# A nanobody against a Pseudovibrio IS66 transposase protein

A tyrosine in a loop near the C-terminus is the landmark of this site, which also includes an acidic helix and a short N-terminal strand. The target is an IS66 transposase zinc-finger binding domain-containing protein from an unclassified Pseudovibrio, possibly just one domain of it, and the binder is a 113-residue nanobody. All structures and binding effects here are computed, and none is measured at the bench.

Target: MENRPVTLADLKELDAPVRAHCNNCQNADYVSTEGMPEDTIVIYIARKLRCSRCGSKDVTSRPCYQHMVPQHPQETSQR

Starting nanobody: DVQLQASGGGSVQAGGSLRLSCVASQNLFLFNLMGWYRQVPGSQRERVALILDGVTKYAGSVEGRFTISRDNAKNSIYLQMNNLKPEDSAVYYCRATRSSTYWGQGTQVTVSS

Numbering runs sequentially along each chain, with no antibody scheme. At the start, the nanobody's CDR3 pairs with the target's strand at Arg4 and Val6, while CDR1 and CDR2 lie against target Leu14, Tyr65 and Met68. Framework residues meet target Met1, Asn3 and Glu13. Every edit is to the nanobody, and each mutant is built on and compared with the best design so far, the template.

## 1. L52F/T56G/R95A

In CDR2, Leu52 lies against target Tyr65, Met68 and Val69, and Thr56 grazes Met68. CDR3's Arg95 forms salt bridges to target Asp10 and Glu13, though it sits near the like-charged Arg4.

Put simply, the mutant is predicted to stick much less tightly. It has no reliable docked position. Losing the salt bridges is a plausible cause, although the three edits cannot be separated.

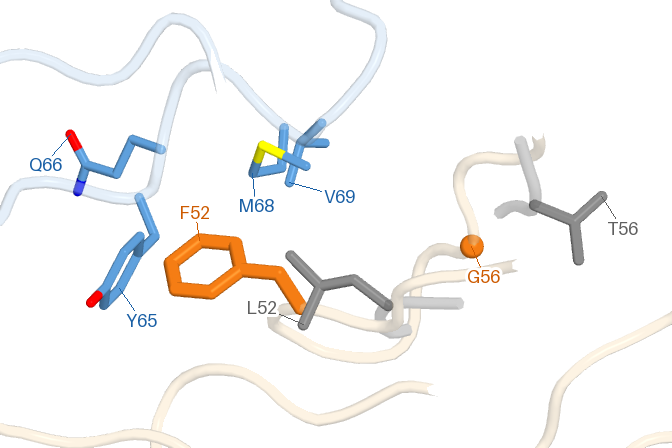
L52F and T56G near target Tyr65, Met68 and Val69, with old side chains gray, new ones orange and target residues blue. These views use one predicted model apiece and draw its polar contacts as dashes; the text follows the consensus of the predictions, so the two can differ.

## 2. D53F/S99Y/S100P

Asp53 in CDR2 brushes target Val69. In CDR3, Ser99 hydrogen-bonds backbone to backbone with target Val6, and Ser100 skims Arg4, Pro5 and Val6.

Relative to the template, the predicted interaction is far weaker. No convincing complex emerges. Proline lacks an amide hydrogen and restricts the backbone, so it may disturb the strand pairing, but either new aromatic could also be responsible.

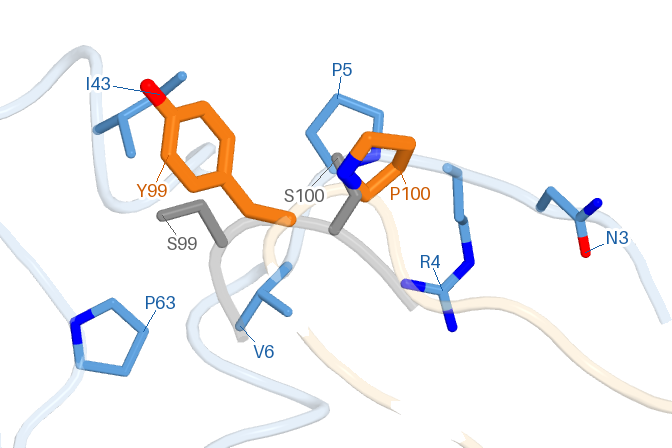
S99Y and S100P, laid onto the template's pose, beside target Arg4, Pro5 and Val6.

## 3. G54D/S100W

Gly54 in CDR2 has no lasting contact with the target, and Ser100 only skims its N-terminal strand.

This mutant is predicted to enhance affinity and becomes the template. Trp100 lies across target Asn3, Arg4 and Pro5, while Asp54 still makes no steady contact. The indole is the likelier contributor, since a broad ring can cover proline and the aliphatic part of arginine as serine cannot.

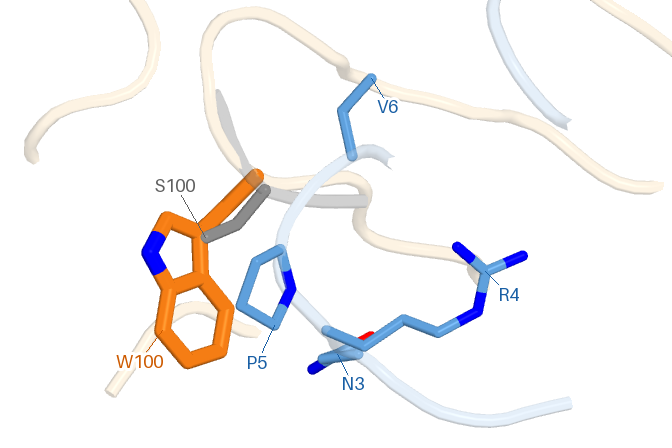
S100W beside target Asn3, Arg4, Pro5 and Val6.

## 4. L33T/T97D

Leu33 in CDR1 nestles against target Leu14, Tyr65 and Met68. Thr97 in CDR3 lightly touches target Val6, Leu14 and Tyr65.

For the complex, this is computed to be a strongly affinity-reducing change. The placement becomes uncertain. Both edits add polarity beside a hydrophobic patch, where shedding water would probably be costly, especially for aspartate.

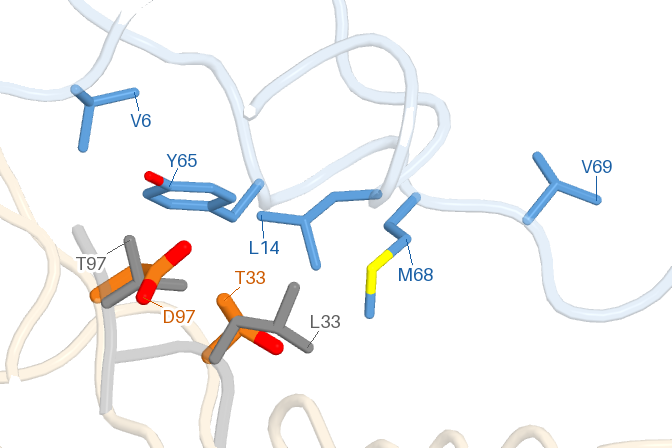
L33T and T97D near target Val6, Leu14, Tyr65 and Met68.

## 5. L33W/S99W/W100Q

Leu33 sits on that same patch, Ser99 pairs with target Val6, and Trp100 covers target Asn3 to Pro5.

The mutant is expected to hold the target less tightly. It docks differently: Trp33 hydrogen-bonds to the backbone of target Tyr65 and Met68 and touches Gln66, Val69 and Pro70. Trp99 meets target Arg79, and Gln100 finds no steady partner. The new contacts apparently fail to make up for the original arrangement.

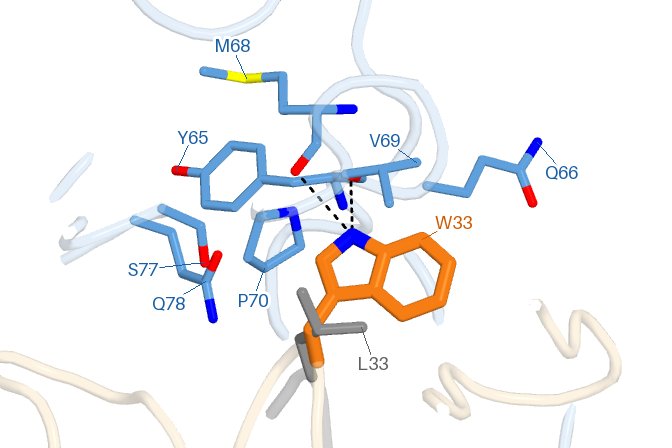
L33W, with the old binder laid onto the new pose, near target Tyr65, Gln66, Met68, Val69 and Pro70.

## 6. L52A/R95Y

In this template, Leu52 rests on target Tyr65, and Arg95 bridges target Asp10 and Glu13.

Against the template, the modelled interaction is much weaker. The nanobody finds no dependable pose. Alanine offers the target's ring little surface, and a tyrosine at 95 cannot balance two carboxylates, so either edit could hurt.

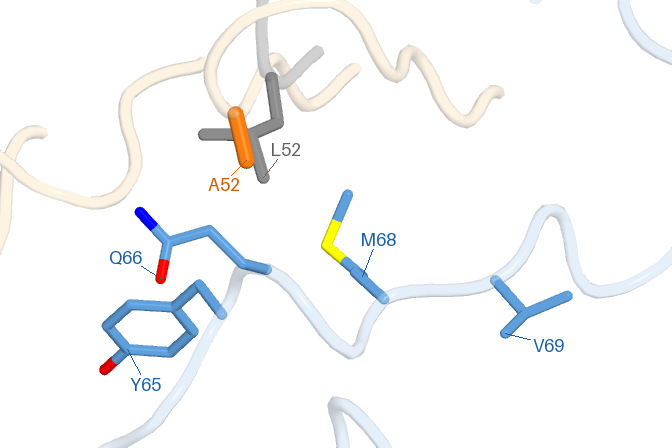
L52A near target Tyr65, Gln66, Met68 and Val69.

## 7. S99G/T101D

Ser99 and Thr101 make CDR3's backbone hydrogen bonds to target Val6 and Arg4, respectively, and Thr101 also leans on Arg4.

The prediction classes this mutant as sharply affinity-lowering. Its docking is unresolved. Both new residues could in principle keep the backbone bonds, but glycine and aspartate are poor strand formers and may loosen the pairing.

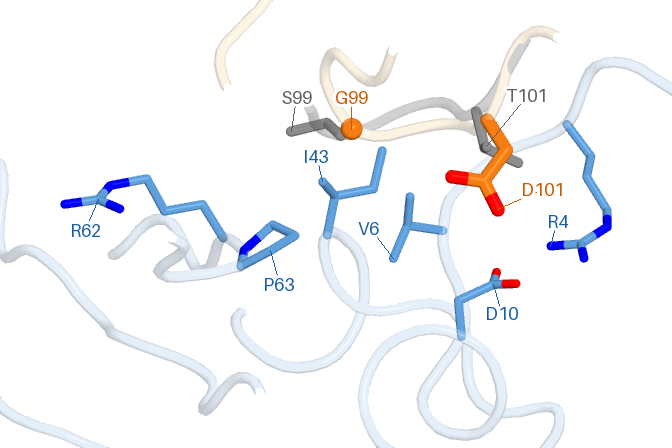
S99G and T101D, laid onto the template's pose, near target Arg4, Val6 and Asp10.

## 8. R95H/S99I

Arg95 pairs with the acids of the target's helix, and Ser99 with the backbone of target Val6.

In the modelled complex, these edits reduce affinity greatly. Ile99 keeps the backbone bond and reaches target Ile43, but His95 trades both salt bridges for contact with target Leu14. Nearby, the nanobody's Tyr37 loses target Glu13 and its Leu33 loses Leu14. New contacts, including a salt bridge from nanobody Arg45 to Glu13, do not compensate. The shorter, mostly neutral histidine is the likelier culprit.

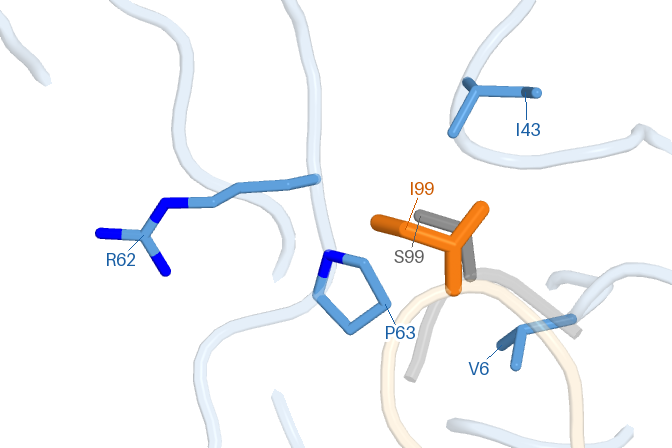
S99I beside target Val6, Ile43, Arg62 and Pro63.

## 9. F29N/W100G/T101S

Phe29 in CDR1 makes no steady contact. Trp100 covers target Asn3 to Pro5, and Thr101 holds Arg4.

In short, the mutant is predicted to bind less tightly. The pose changes, with neither Gly100 nor Ser101 engaged and Asn29 just grazing target Asn3. As in mutant 5, removing Trp100 accompanies a different docking, which suggests that the ring helps hold CDR3 in place.

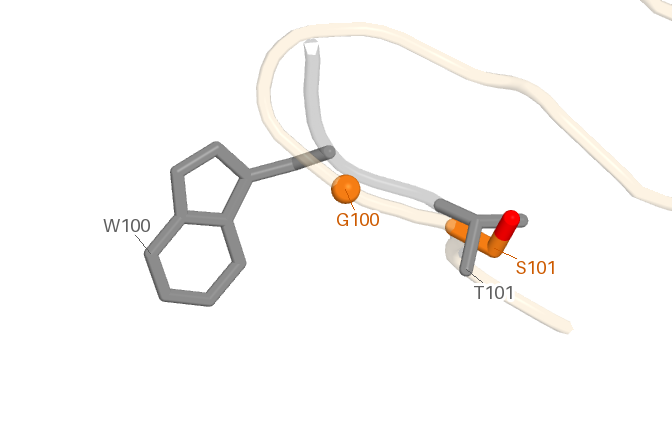
W100G and T101S, with the old binder laid onto the new pose and no target residue close enough to draw.

## 10. N32R/L33I/M34L

All three positions are in CDR1. Leu33 touches target Leu14, Tyr65 and Met68, while Asn32 and Met34 have no regular partners.

Compared with the template, the predicted interaction is stronger, and all three edits are kept. Arg32 lies along target Tyr65 and hydrogen-bonds to its backbone. Ile33 retains Leu14 and Tyr65 but not Met68, Leu34 stays out of contact, and nanobody Val55 loses target Pro70. Arginine's reach may explain the gain, though no mutant isolates it.

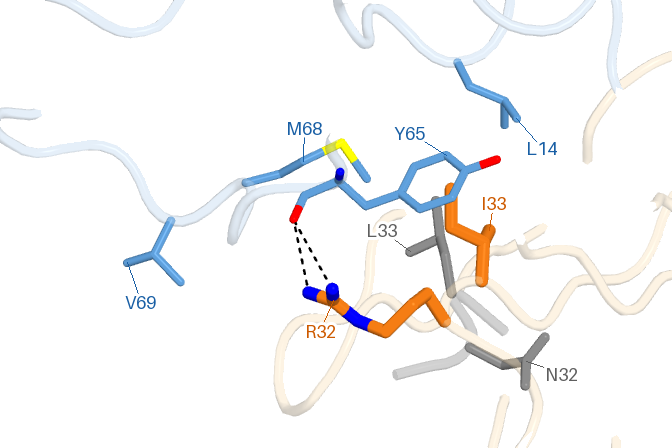
N32R and L33I near target Leu14, Tyr65 and Met68.

## 11. V55Y/K57Q/R98W

In CDR2, Val55 brushes target His67 and Lys57 rests on Met68. The backbone of CDR3's Arg98 hydrogen-bonds to target Tyr65.

This mutant is computed to lower affinity substantially. Tyr55 spreads over target Met68, Val69 and Pro70, Trp98 keeps the hydrogen bond and adds packing against Tyr65, and Ile33 gains Met68. However, Gln57 disengages, Arg32 loses its bond to target Tyr65, and Leu52 leaves target Gln66. The contacts alone do not explain so large a drop.

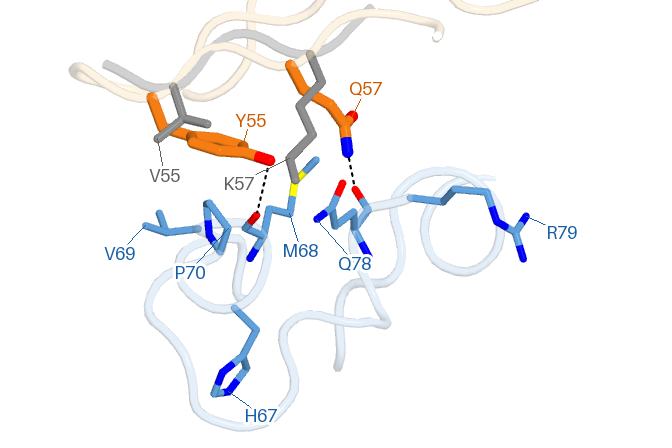
V55Y and K57Q near target His67, Met68, Val69 and Pro70.

## 12. V55F/R95K/T101K

Val55 lightly touches target His67, Arg95 bridges Asp10 and Glu13, and Thr101 pairs with Arg4.

For the complex, the expected result is a large loss of affinity. No pose is trustworthy. Lys95 keeps the charge but lacks the forked guanidinium that can span two acids, and Lys101 may be repelled by target Arg4. An aromatic at 55 also recurs from the previous mutant.

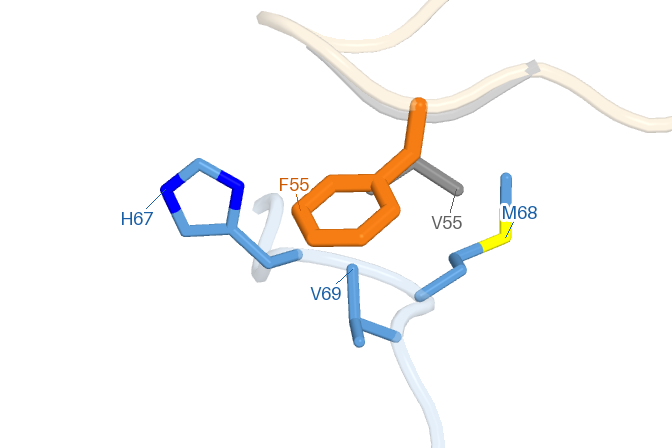
V55F, laid onto the template's pose, near target His67, Met68 and Val69.

## 13. R95K/Y102D

Arg95 holds the same two acids, and Tyr102 in CDR3 lies against target Asn3.

Simply put, the predicted grip is far looser. The model cannot settle on a docking. This second result with Lys95 hints that charge alone is insufficient there, although exchanging the ring at 102 for an acid could also be costly.

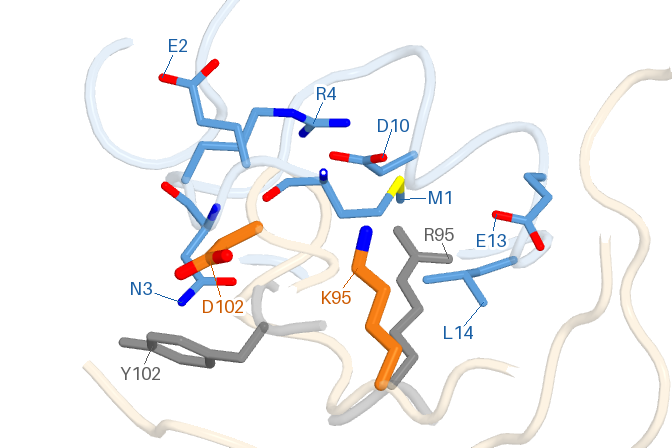
R95K and Y102D, laid onto the template's pose, near target Asn3, Asp10 and Glu13.

## 14. R32L/L52F

Arg32 lies along target Tyr65 and bonds to its backbone. Leu52 now contacts target Gln66 and His67.

Relative to the template, the computed interaction is weaker. Leu32 still touches Tyr65 but cannot make the side-chain hydrogen bond, and Phe52 shifts onto Tyr65 and Met68. Hydrophobic contact alone seems a poor exchange at this loop, whose backbone offers polar partners.

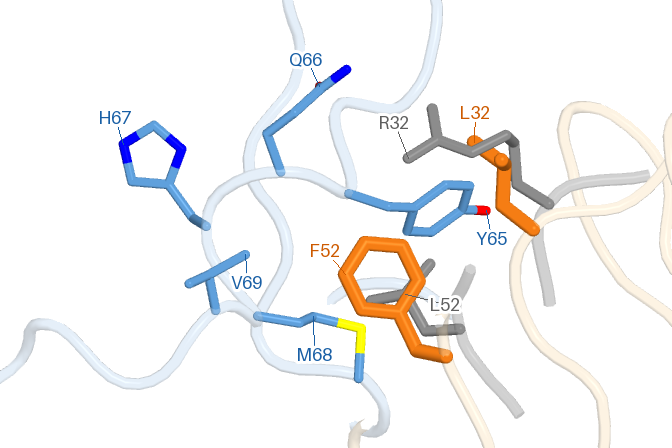
R32L and L52F near target Tyr65, Gln66, His67 and Met68.

## 15. R98V/T101E

Arg98 bonds through its backbone to target Tyr65, and Thr101 pairs with and leans on target Arg4.

The mutant is predicted to be strongly affinity-lowering. It yields no credible pose. Glutamate might seem a good match for Arg4, but acidic, basic and smaller replacements at 101 have all appeared in weaker mutants. Threonine's strand-favoring branched shape may matter more than charge, though Val98 could share the blame.

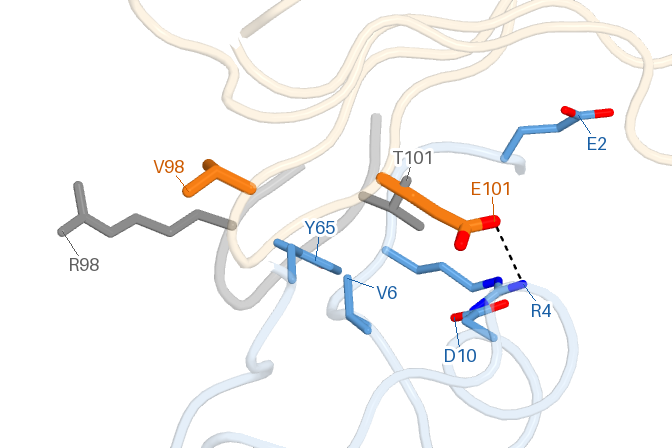
R98V and T101E near target Arg4, Val6 and Tyr65.

## 16. L52K/S99L

Leu52 contacts target Gln66 and His67, and Ser99 pairs with the backbone of target Val6.

In the modelled complex, this change enhances affinity, and the mutant becomes the template. Lys52 lies against target Tyr65 and hydrogen-bonds to the backbone of Leu14 and Asp15, at the helix end, where exposed carbonyls suit a positive charge. Leu99 keeps the strand pairing and reaches target Ile43 and Pro63. Nanobody Leu50 gains target Leu14 and Asp53 gains Tyr65 and Gln66, while Arg32 loses its hydrogen bond.

Either edit may contribute. Ile99 made a similar contact in mutant 8, where R95H may have masked any benefit.

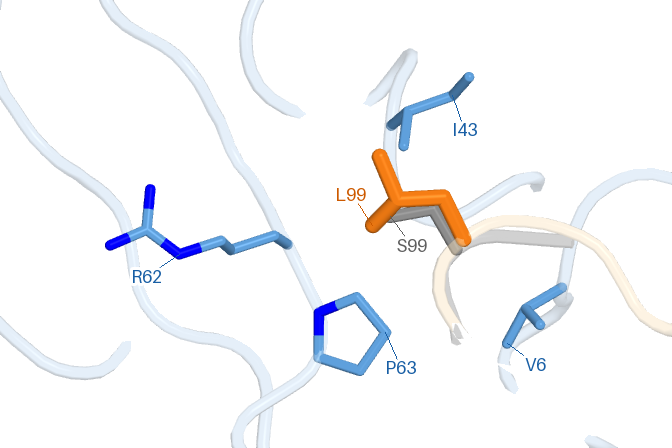
S99L beside target Val6, Ile43, Arg62 and Pro63.

## 17. D53W/R95G

Asp53 now touches target Tyr65 and Gln66 and hydrogen-bonds to the backbone of His67. Arg95 still bridges target Asp10 and Glu13.

Measured against the template's prediction, the computed interaction is far weaker. No well-defined complex forms. Glycine cannot make the salt bridges and tryptophan cannot mimic a carboxylate, so two polar anchors are probably lost together.

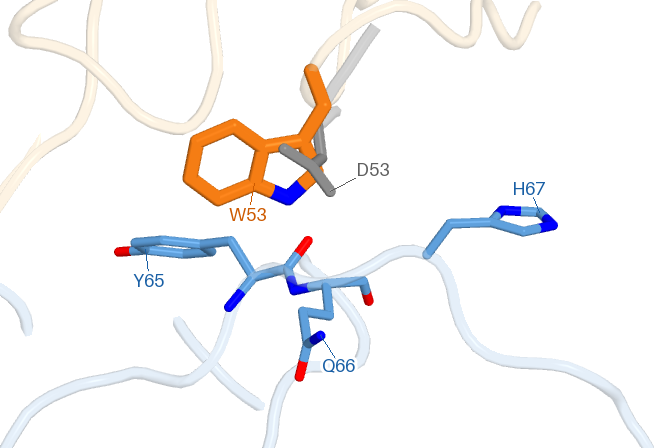
D53W, laid onto the template's pose, near target Tyr65, Gln66 and His67.

## What this target wants

The best design is mutant 16, which carries N32R/L33I/M34L/L52K/G54D/S99L/S100W. It is predicted to bind far better than the starting nanobody, with a confidently modelled interface.

Final nanobody: DVQLQASGGGSVQAGGSLRLSCVASQNLFLFRILGWYRQVPGSQRERVALIKDDVTKYAGSVEGRFTISRDNAKNSIYLQMNNLKPEDSAVYYCRATRLWTYWGQGTQVTVSS

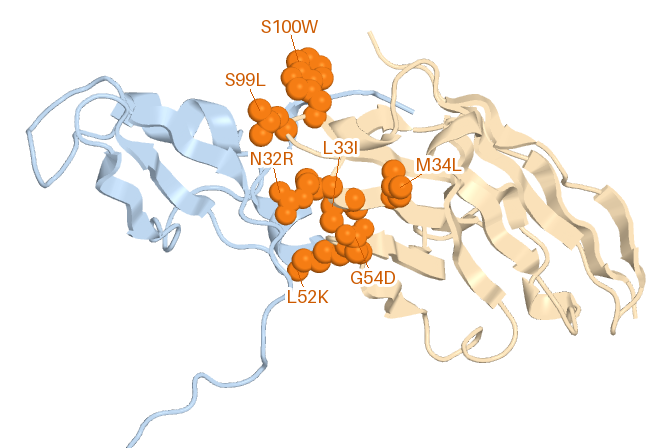
The final complex, with the target pale blue, the nanobody pale orange and side chains that differ from the start as orange spheres.

The predictions favor arginine at nanobody position 95, facing target Asp10 and Glu13. Every mutant replacing it fares far worse, even with lysine, though each carries other edits. The unedited framework supports this region, with Tyr37 and Arg47 bonding to target Glu13, and Arg45, Tyr93 and Trp103 surrounding target Met1.

Along the target's N-terminal strand, they favor intact CDR3 backbone pairing, with leucine at 99 reaching Ile43 and Pro63, tryptophan at 100 covering Asn3 to Pro5, threonine at 101 and tyrosine at 102. Around target Leu14 and Tyr65, they favor a medium aliphatic residue at 33, long basic side chains at 32 and 52, and aspartate at 53 for the backbone of His67.

Since no edit is tested alone, the warnings are inferences too. The predictions argue against glycine or proline in the paired stretch of CDR3, charges at 101, added polarity at 33 and 97, and bulky aromatics at 33, 52, 53, 55, 98 or 99, even where they add contacts.